# Minibinder variants against NIF3

The target is NGG1p interacting factor NIF3, from Actinomycetes.

Target sequence: MEPMDCLIMYVPTDAAPAVRQAIGDAGAGRLGNYSHCSFSAEGTGRFTPLAGATPAIGAVGSPEEVPETRIEAIYPRSGRNAVVAAALAAHPYETPAFMTFPVDTSLPEGAGTRPEPFPGGRG

Starting binder, the first template: GFEELAEFIEALRNGDTEKIKEFLKSKEFRKIFDEFIEIAKKAGYKQQTKILKEAFDDQLERVLNGEDLSDNNRVVLFLLLGKLYKEEMKKESQ

Predicted structure:
Amino acid sequence: MEPMDCLIMYVPTDAAPAVRQAIGDAGAGRLGNYSHCSFSAEGTGRFTPLAGATPAIGAVGSPEEVPETRIEAIYPRSGRNAVVAAALAAHPYETPAFMTFPVDTSLPEGAGTRPEPFPGGRG
Amino acid sequence: GFEELAEFIEALRNGDTEKIKEFLKSKEFRKIFDEFIEIAKKAGYKQQTKILKEAFDDQLERVLNGEDLSDNNRVVLFLLLGKLYKEEMKKESQ
């Protein structure tokens, strides 16, 4: 069983298709005979740029609200660097909000274990 | 300039293993790469340049040890170096 990670990334909604494509091309969302599997939810991203930021949107000190899509995808941990690189390359911001974390996609230990046969019927 | 970086990015895109190794072995190219990394770092791409440098150093180590290149790190280099190169060329054209 190969260890799996999940990526969650917050992307301006108009850039979300490019990020989904990029991470899928890098190997995220490979589930059996399906590729480019992911989940997305649309919402509003909120931030206030601070001094020293080079914001793609907004101005230092001004709170911003941006239509954003939360993208979620799982991938083998061995491919983490390629998946994260793809996401960062496709993302329009210099400091994208994202996280990765390990996930367990295996069945629990002992699942499907048969009970021992009932001893009986013999004398 | 950074014309050598554009050639390296194209070799990464094509998976041209022999050309990639040729660039990695070049001390002159390594200096050019390091100079570009510092420029990108100053432009705010600190996470990206850290990942990029690690991927480059891994590929270089493999070449120097006679090992096969990492396909994962070829992809990392292509995507991030390509992005950062494009952003830097955009600044120079403005």

All structures and binding changes here are computed predictions, not measurements.

## Gln48Asn

Is predicted binding lower or higher after Gln48Asn?

Lower. Gln48, in the binder's fourth helix, hydrogen-bonds to the backbone of target Glu94. Asparagine keeps the amide but is one carbon shorter, so it may not reach, though this variant cannot be placed reliably.

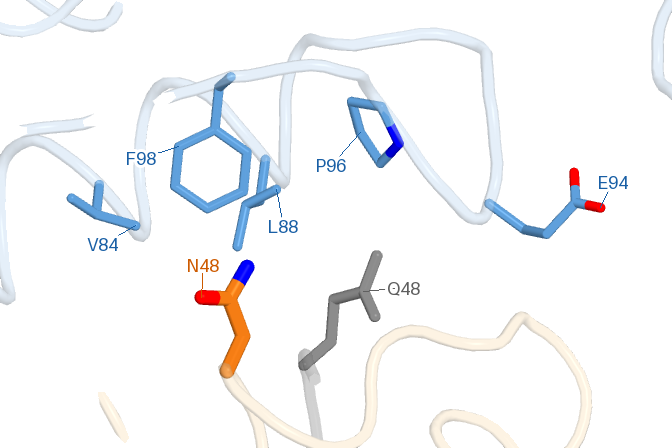
Gln48Asn overlaid on the template, with the old side chain gray, the new one orange and target residues, including Leu88 and Glu94, blue. The close-ups each come from a single predicted structure, whose polar contacts are dashed; the description keeps to bonds found in a majority of the models.

## Gln48Tyr

True or false: Gln48Tyr strengthens predicted binding.

False; modelled binding gets weaker. The binder's placement is uncertain, but a rigid aromatic ring is probably a poor substitute for the flexible amide that reaches target Glu94.

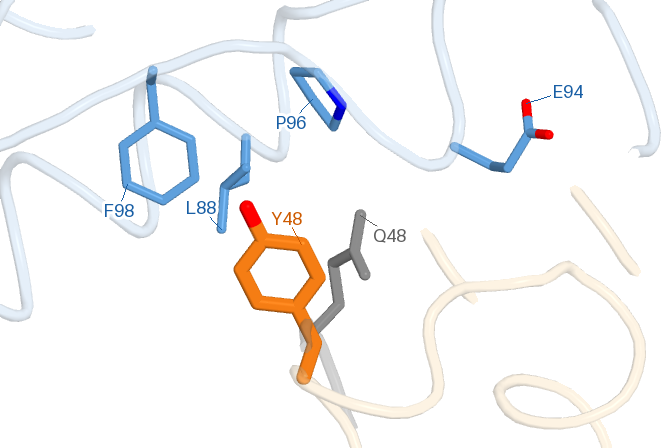
Gln48Tyr overlaid on the template, near target Leu88, Glu94 and Phe98.

## Leu80Phe

Would Leu80Phe be a step backward for this binder?

Yes, predicted binding worsens. Leu80, in the binder's fifth helix, rests against target Ala85, Leu88 and Ala89. Phenylalanine is also hydrophobic but may be too bulky for this patch; no dependable structure confirms that.

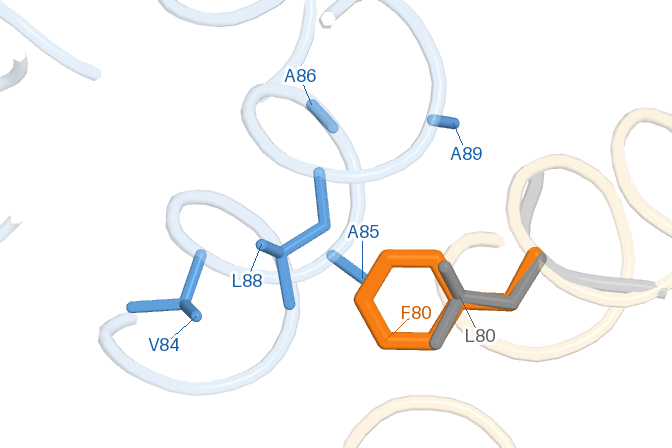
Leu80Phe overlaid on the template, near target Ala85, Leu88 and Ala89.

## Lys46His

Does binding get worse or better with Lys46His?

Better, the model predicts, and this variant becomes the template. Neither residue at this fourth-helix position keeps steady contact with the target. Neighboring binder Gln47 gains a hydrogen bond to the backbone of target Pro96, so the benefit may be indirect.

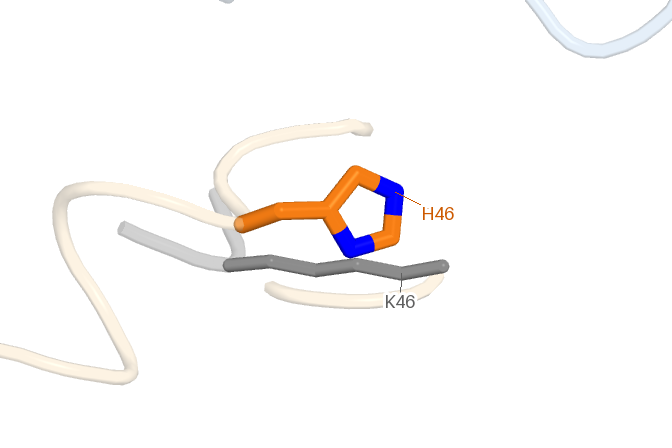
Lys46His, with no target residue close enough to draw.

## Gln48Arg + Asn72Ser

Is computed binding lower or higher after Gln48Arg + Asn72Ser?

Much lower. In the template, Gln48 lies against target Leu88 and bonds to Glu94, while fifth-helix Asn72 grazes target Ser78, Gly79 and Ala82. The variant has no reliable placement. Losing glutamine's fit could contribute, but the edits cannot be separated.

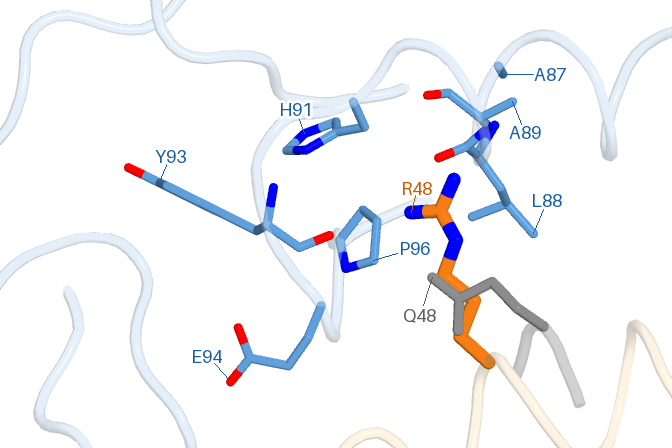
Gln48Arg overlaid on the template, near target Leu88, Tyr93 and Glu94.

## Val76Ala

True or false: Val76Ala strengthens predicted binding.

True, by a large margin, and Ala76 joins His46 in the template. Val76, in the fifth helix, touches target Asn81 and Ala85; alanine keeps only Asn81. Binder Asn72 now nestles against target Gly79 and Asn81 and hydrogen-bonds to the latter's backbone. A smaller side chain probably lets the helix settle closer.

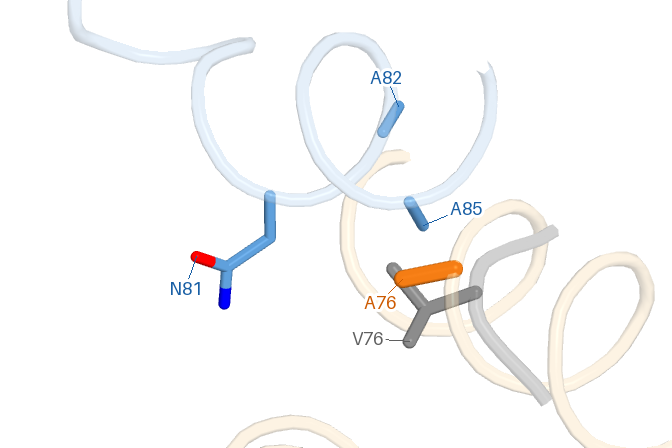
Val76Ala beside target Asn81, Ala82 and Ala85.

## Leu80Val + Lys83Glu

Would Leu80Val + Lys83Glu be a step backward?

Yes, predicted binding worsens sharply. Leu80 covers target Ala85, Leu88 and Ala89, whereas valine only brushes Asn81, Ala82 and Ala85. Fifth-helix Lys83 hydrogen-bonds to the backbone of target Leu88, Ala89 and His91; glutamate, which cannot donate such bonds, lies against Asn81 instead. The binder shifts, and its Gln47 and Gln48 lose contacts too. Either edit could be responsible.

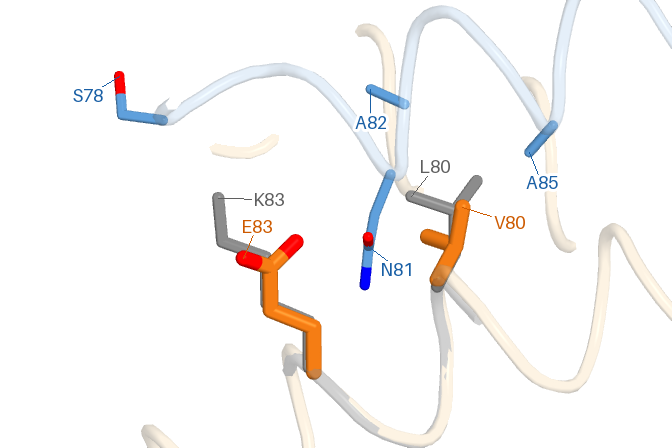
Leu80Val + Lys83Glu near target Asn81, Ala82 and Ala85, with the old binder overlaid on the new position.

## Leu80Ala

Does binding get worse or better with Leu80Ala?

Worse, by prediction. Alanine gives up leucine's hydrophobic patch and merely skims target Ala85. Binder Gln47 and Ile51 gain contacts, but hydrogen bonds to target Glu94 and Asn81 disappear. Since phenylalanine also falls short, position 80 appears to suit leucine's intermediate size.

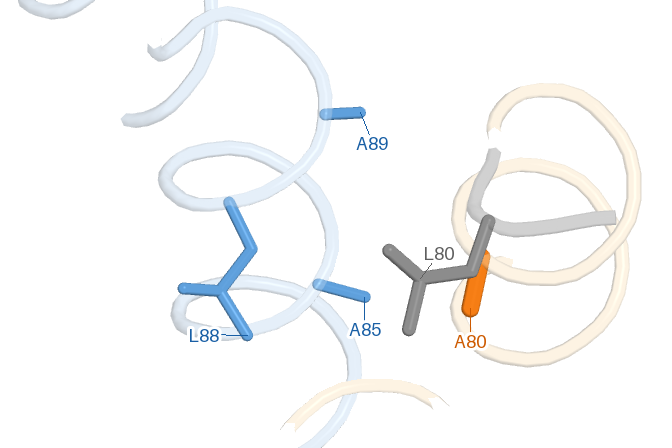
Leu80Ala facing target Ala85, Leu88 and Ala89.

## Asn72Leu + Leu80Tyr

Is modelled binding lower or higher after Asn72Leu + Leu80Tyr?

Far lower. The template's Asn72 hydrogen-bonds to the backbone of target Ser78, Asn81 and Ala82, which leucine's side chain cannot do. Tyrosine may also crowd the patch that binder Leu80 fits. Without a trustworthy structure, both explanations remain inferences.

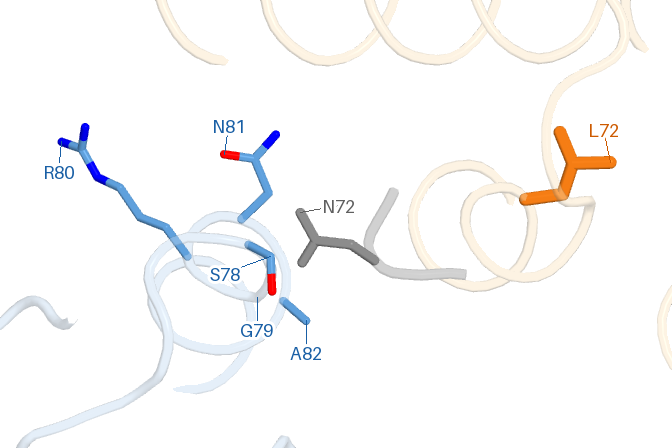
Asn72Leu overlaid on the template, near target Ser78, Asn81 and Ala82.

## Lys83Arg

True or false: Lys83Arg strengthens predicted binding.

False; it is essentially unchanged, and the template keeps lysine. Arginine still leans on target Ala89 and bonds to the backbone of Ala89 and His91, though not Leu88. Either long, positively charged donor seems adequate at this end of the target helix.

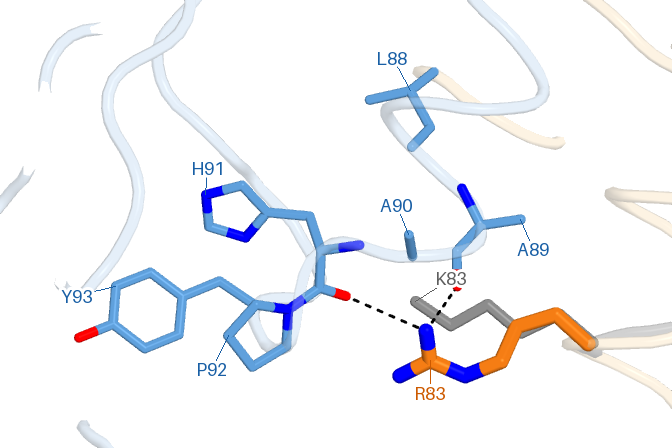
Lys83Arg beside target Leu88, Ala89 and His91.

## Ile51Trp + Lys83Val

Would Ile51Trp + Lys83Val set this binder back?

Yes, predicted binding falls steeply. Fourth-helix Ile51 lightly touches target Val84 and Leu88, where tryptophan may be too large. Valine's side chain cannot make lysine's bonds to the target backbone. The variant's placement is unresolved, as is each edit's share of the loss.

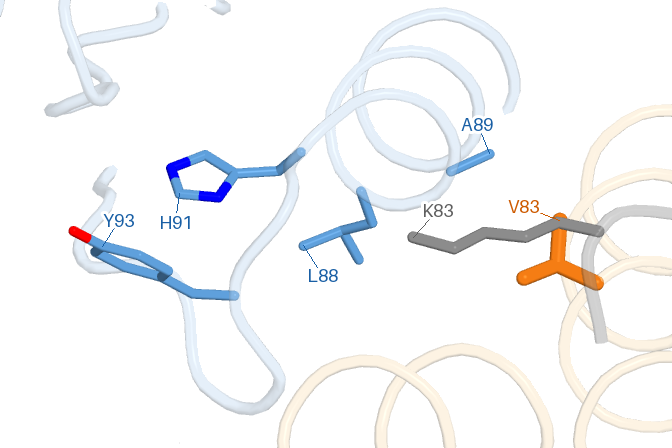
Lys83Val near target Leu88, Ala89 and His91.

## Asn72Phe + Leu80Arg

Does binding get worse or better with Asn72Phe + Leu80Arg?

Much worse, the model predicts, and it settles on no clear complex. Phenylalanine removes the amide that bonds to target Ser78, Asn81 and Ala82, while arginine brings charge to the hydrophobic patch around target Leu88. Either mismatch could explain the result.

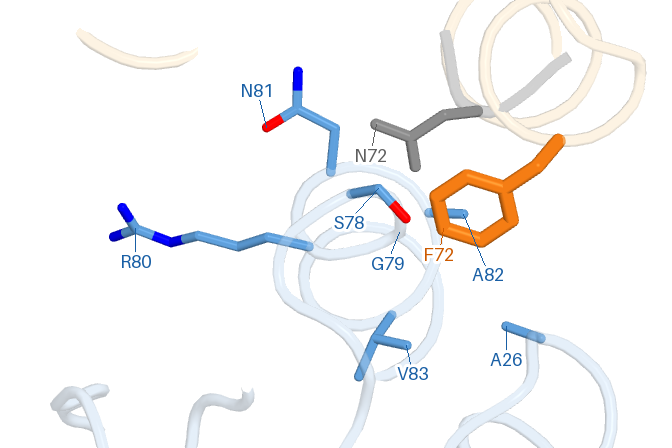
Asn72Phe overlaid on the template, near target Ser78, Gly79 and Asn81.

## Ala76Asn + Leu79Ile

Is predicted binding lower or higher after Ala76Asn + Leu79Ile?

Much lower. In the template's fifth helix, Ala76 meets target Asn81 and Leu79 meets target Ala86. Asparagine may overfill a tight space, and isoleucine branches nearer the backbone than leucine. With the arrangement uncertain, neither edit can be singled out.

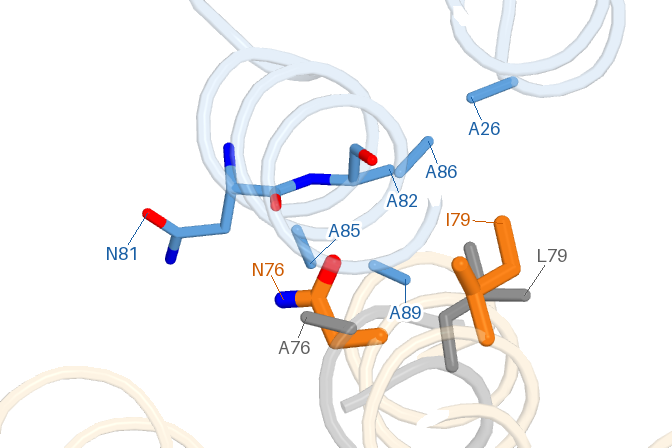
Ala76Asn + Leu79Ile near target Asn81, Ala85 and Ala86.

## Leu60Glu

True or false: Leu60Glu strengthens predicted binding.

False; it stays about the same, and the edit is not kept. Neither side chain at this fourth-helix position steadily engages the target. Binder Ile51 gains contact with target Val84, without evident benefit.

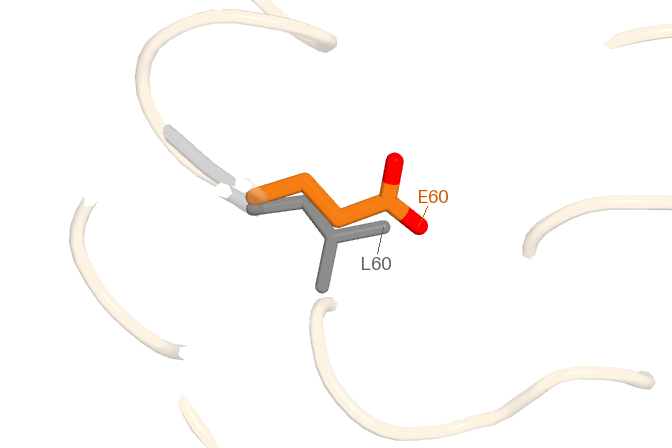
Leu60Glu, with no target residue near enough to show.

## Ala76Gly

Would Ala76Gly be a step backward?

Yes, a large one in predicted binding. Alanine sits against target Asn81, whereas glycine only grazes it, Ala82 and Ala85. Binder Asn72 loses its bond to target Asn81, and binder Gln47 its contact with target Thr95. Alanine's methyl group probably fills the space and steadies the helix.

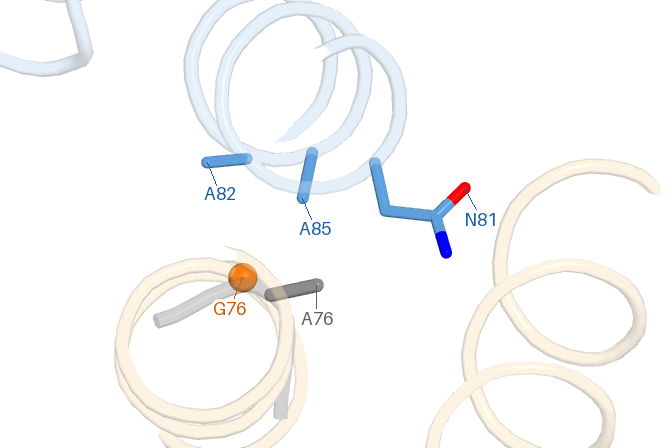
Ala76Gly beside target Asn81, Ala82 and Ala85.

## Gln47Ile + Asn72Leu

Does binding get worse or better with Gln47Ile + Asn72Leu?

Far worse, by prediction. Fourth-helix Gln47 touches target Thr95 and Phe98 and bonds to the Pro96 backbone, while binder Asn72 bonds to the backbone around target Asn81. Both replacements lack side-chain hydrogen-bonding groups, a plausible cause, though no reliable structure emerges and neither edit is tested alone.

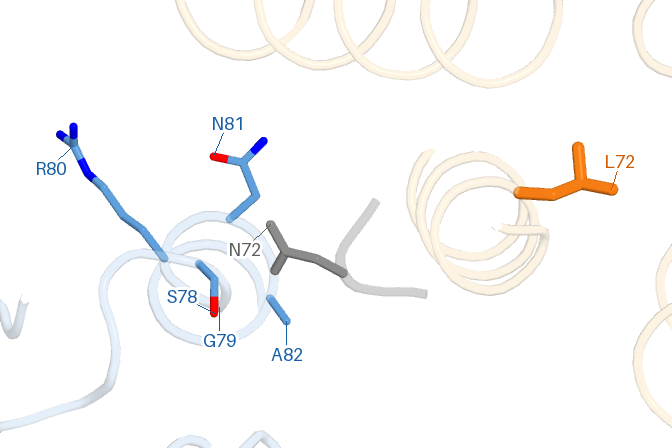
Asn72Leu overlaid on the template, beside target Ser78 through Ala82.

## Ile51Leu + Ala55Leu

Is computed binding lower or higher after Ile51Leu + Ala55Leu?

Higher, and both fourth-helix edits enter the template. Leu51, like isoleucine, only brushes target Val84 and Leu88. Leu55 reaches target Asn81, whereas alanine has no steady contact. Binder Asn72 trades its backbone bond from target Ser78 to Gly79 and its packing from Asn81 to Ala82; binder Lys83 loses its bond to target Leu88. Leu55's reach may help, but its effect is not isolated.

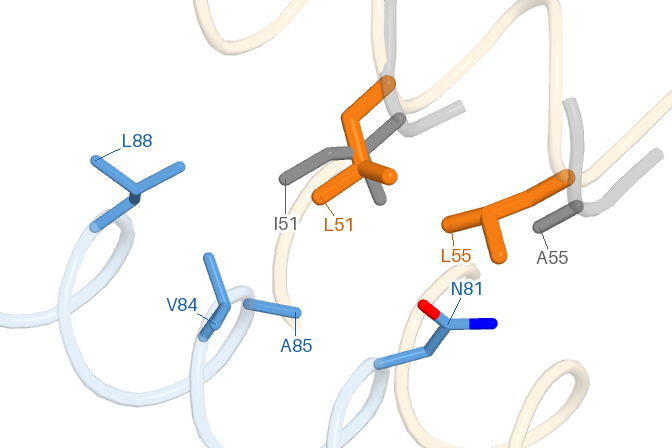
Ile51Leu + Ala55Leu near target Asn81, Val84 and Leu88.

## Lys46His + Ile51Leu + Ala55Leu + Val76Ala

The best design carries these edits and is predicted to bind far better than the start.

Its sequence: GFEELAEFIEALRNGDTEKIKEFLKSKEFRKIFDEFIEIAKKAGYHQQTKLLKELFDDQLERVLNGEDLSDNNRVALFLLLGKLYKEEMKKESQ

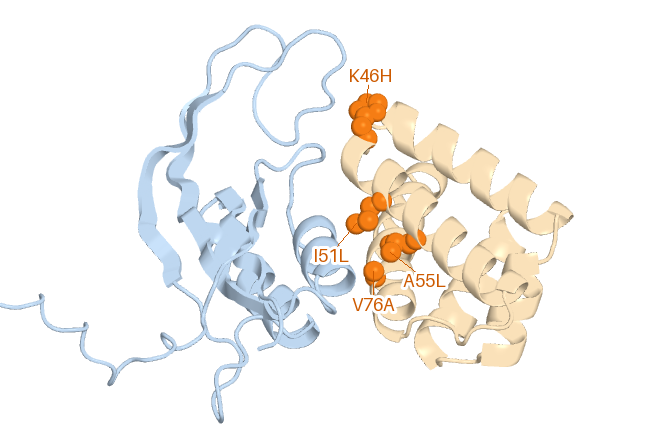
The whole final complex, with the target pale blue, the binder pale orange and side chains that differ from the start as orange spheres.

## What this target wants from a binder

The predictions favor a close, nonpolar fit along the target helix: binder Leu80 against target Ala85, Leu88 and Ala89, binder Leu79 against Ala86, and binder Ala76 against Asn81. Size matters in both directions. Alanine far outperforms valine and glycine at 76, and leucine outperforms phenylalanine and alanine at 80.

Around that core, they favor polar side chains that bond to the target's backbone: Asn72 at the start of the target helix, lysine or arginine at 83 at its end, and Gln47 and Gln48 along the following loop. Binder His46 appears to help indirectly, and leucines at 51 and 55 are favored as a pair.

The predictions argue against shortening or enlarging Gln48. Less directly, because the evidence comes from combined edits, they also argue against nonpolar side chains at binder positions 47, 72 and 83, a charge at 80 and an acid at 83.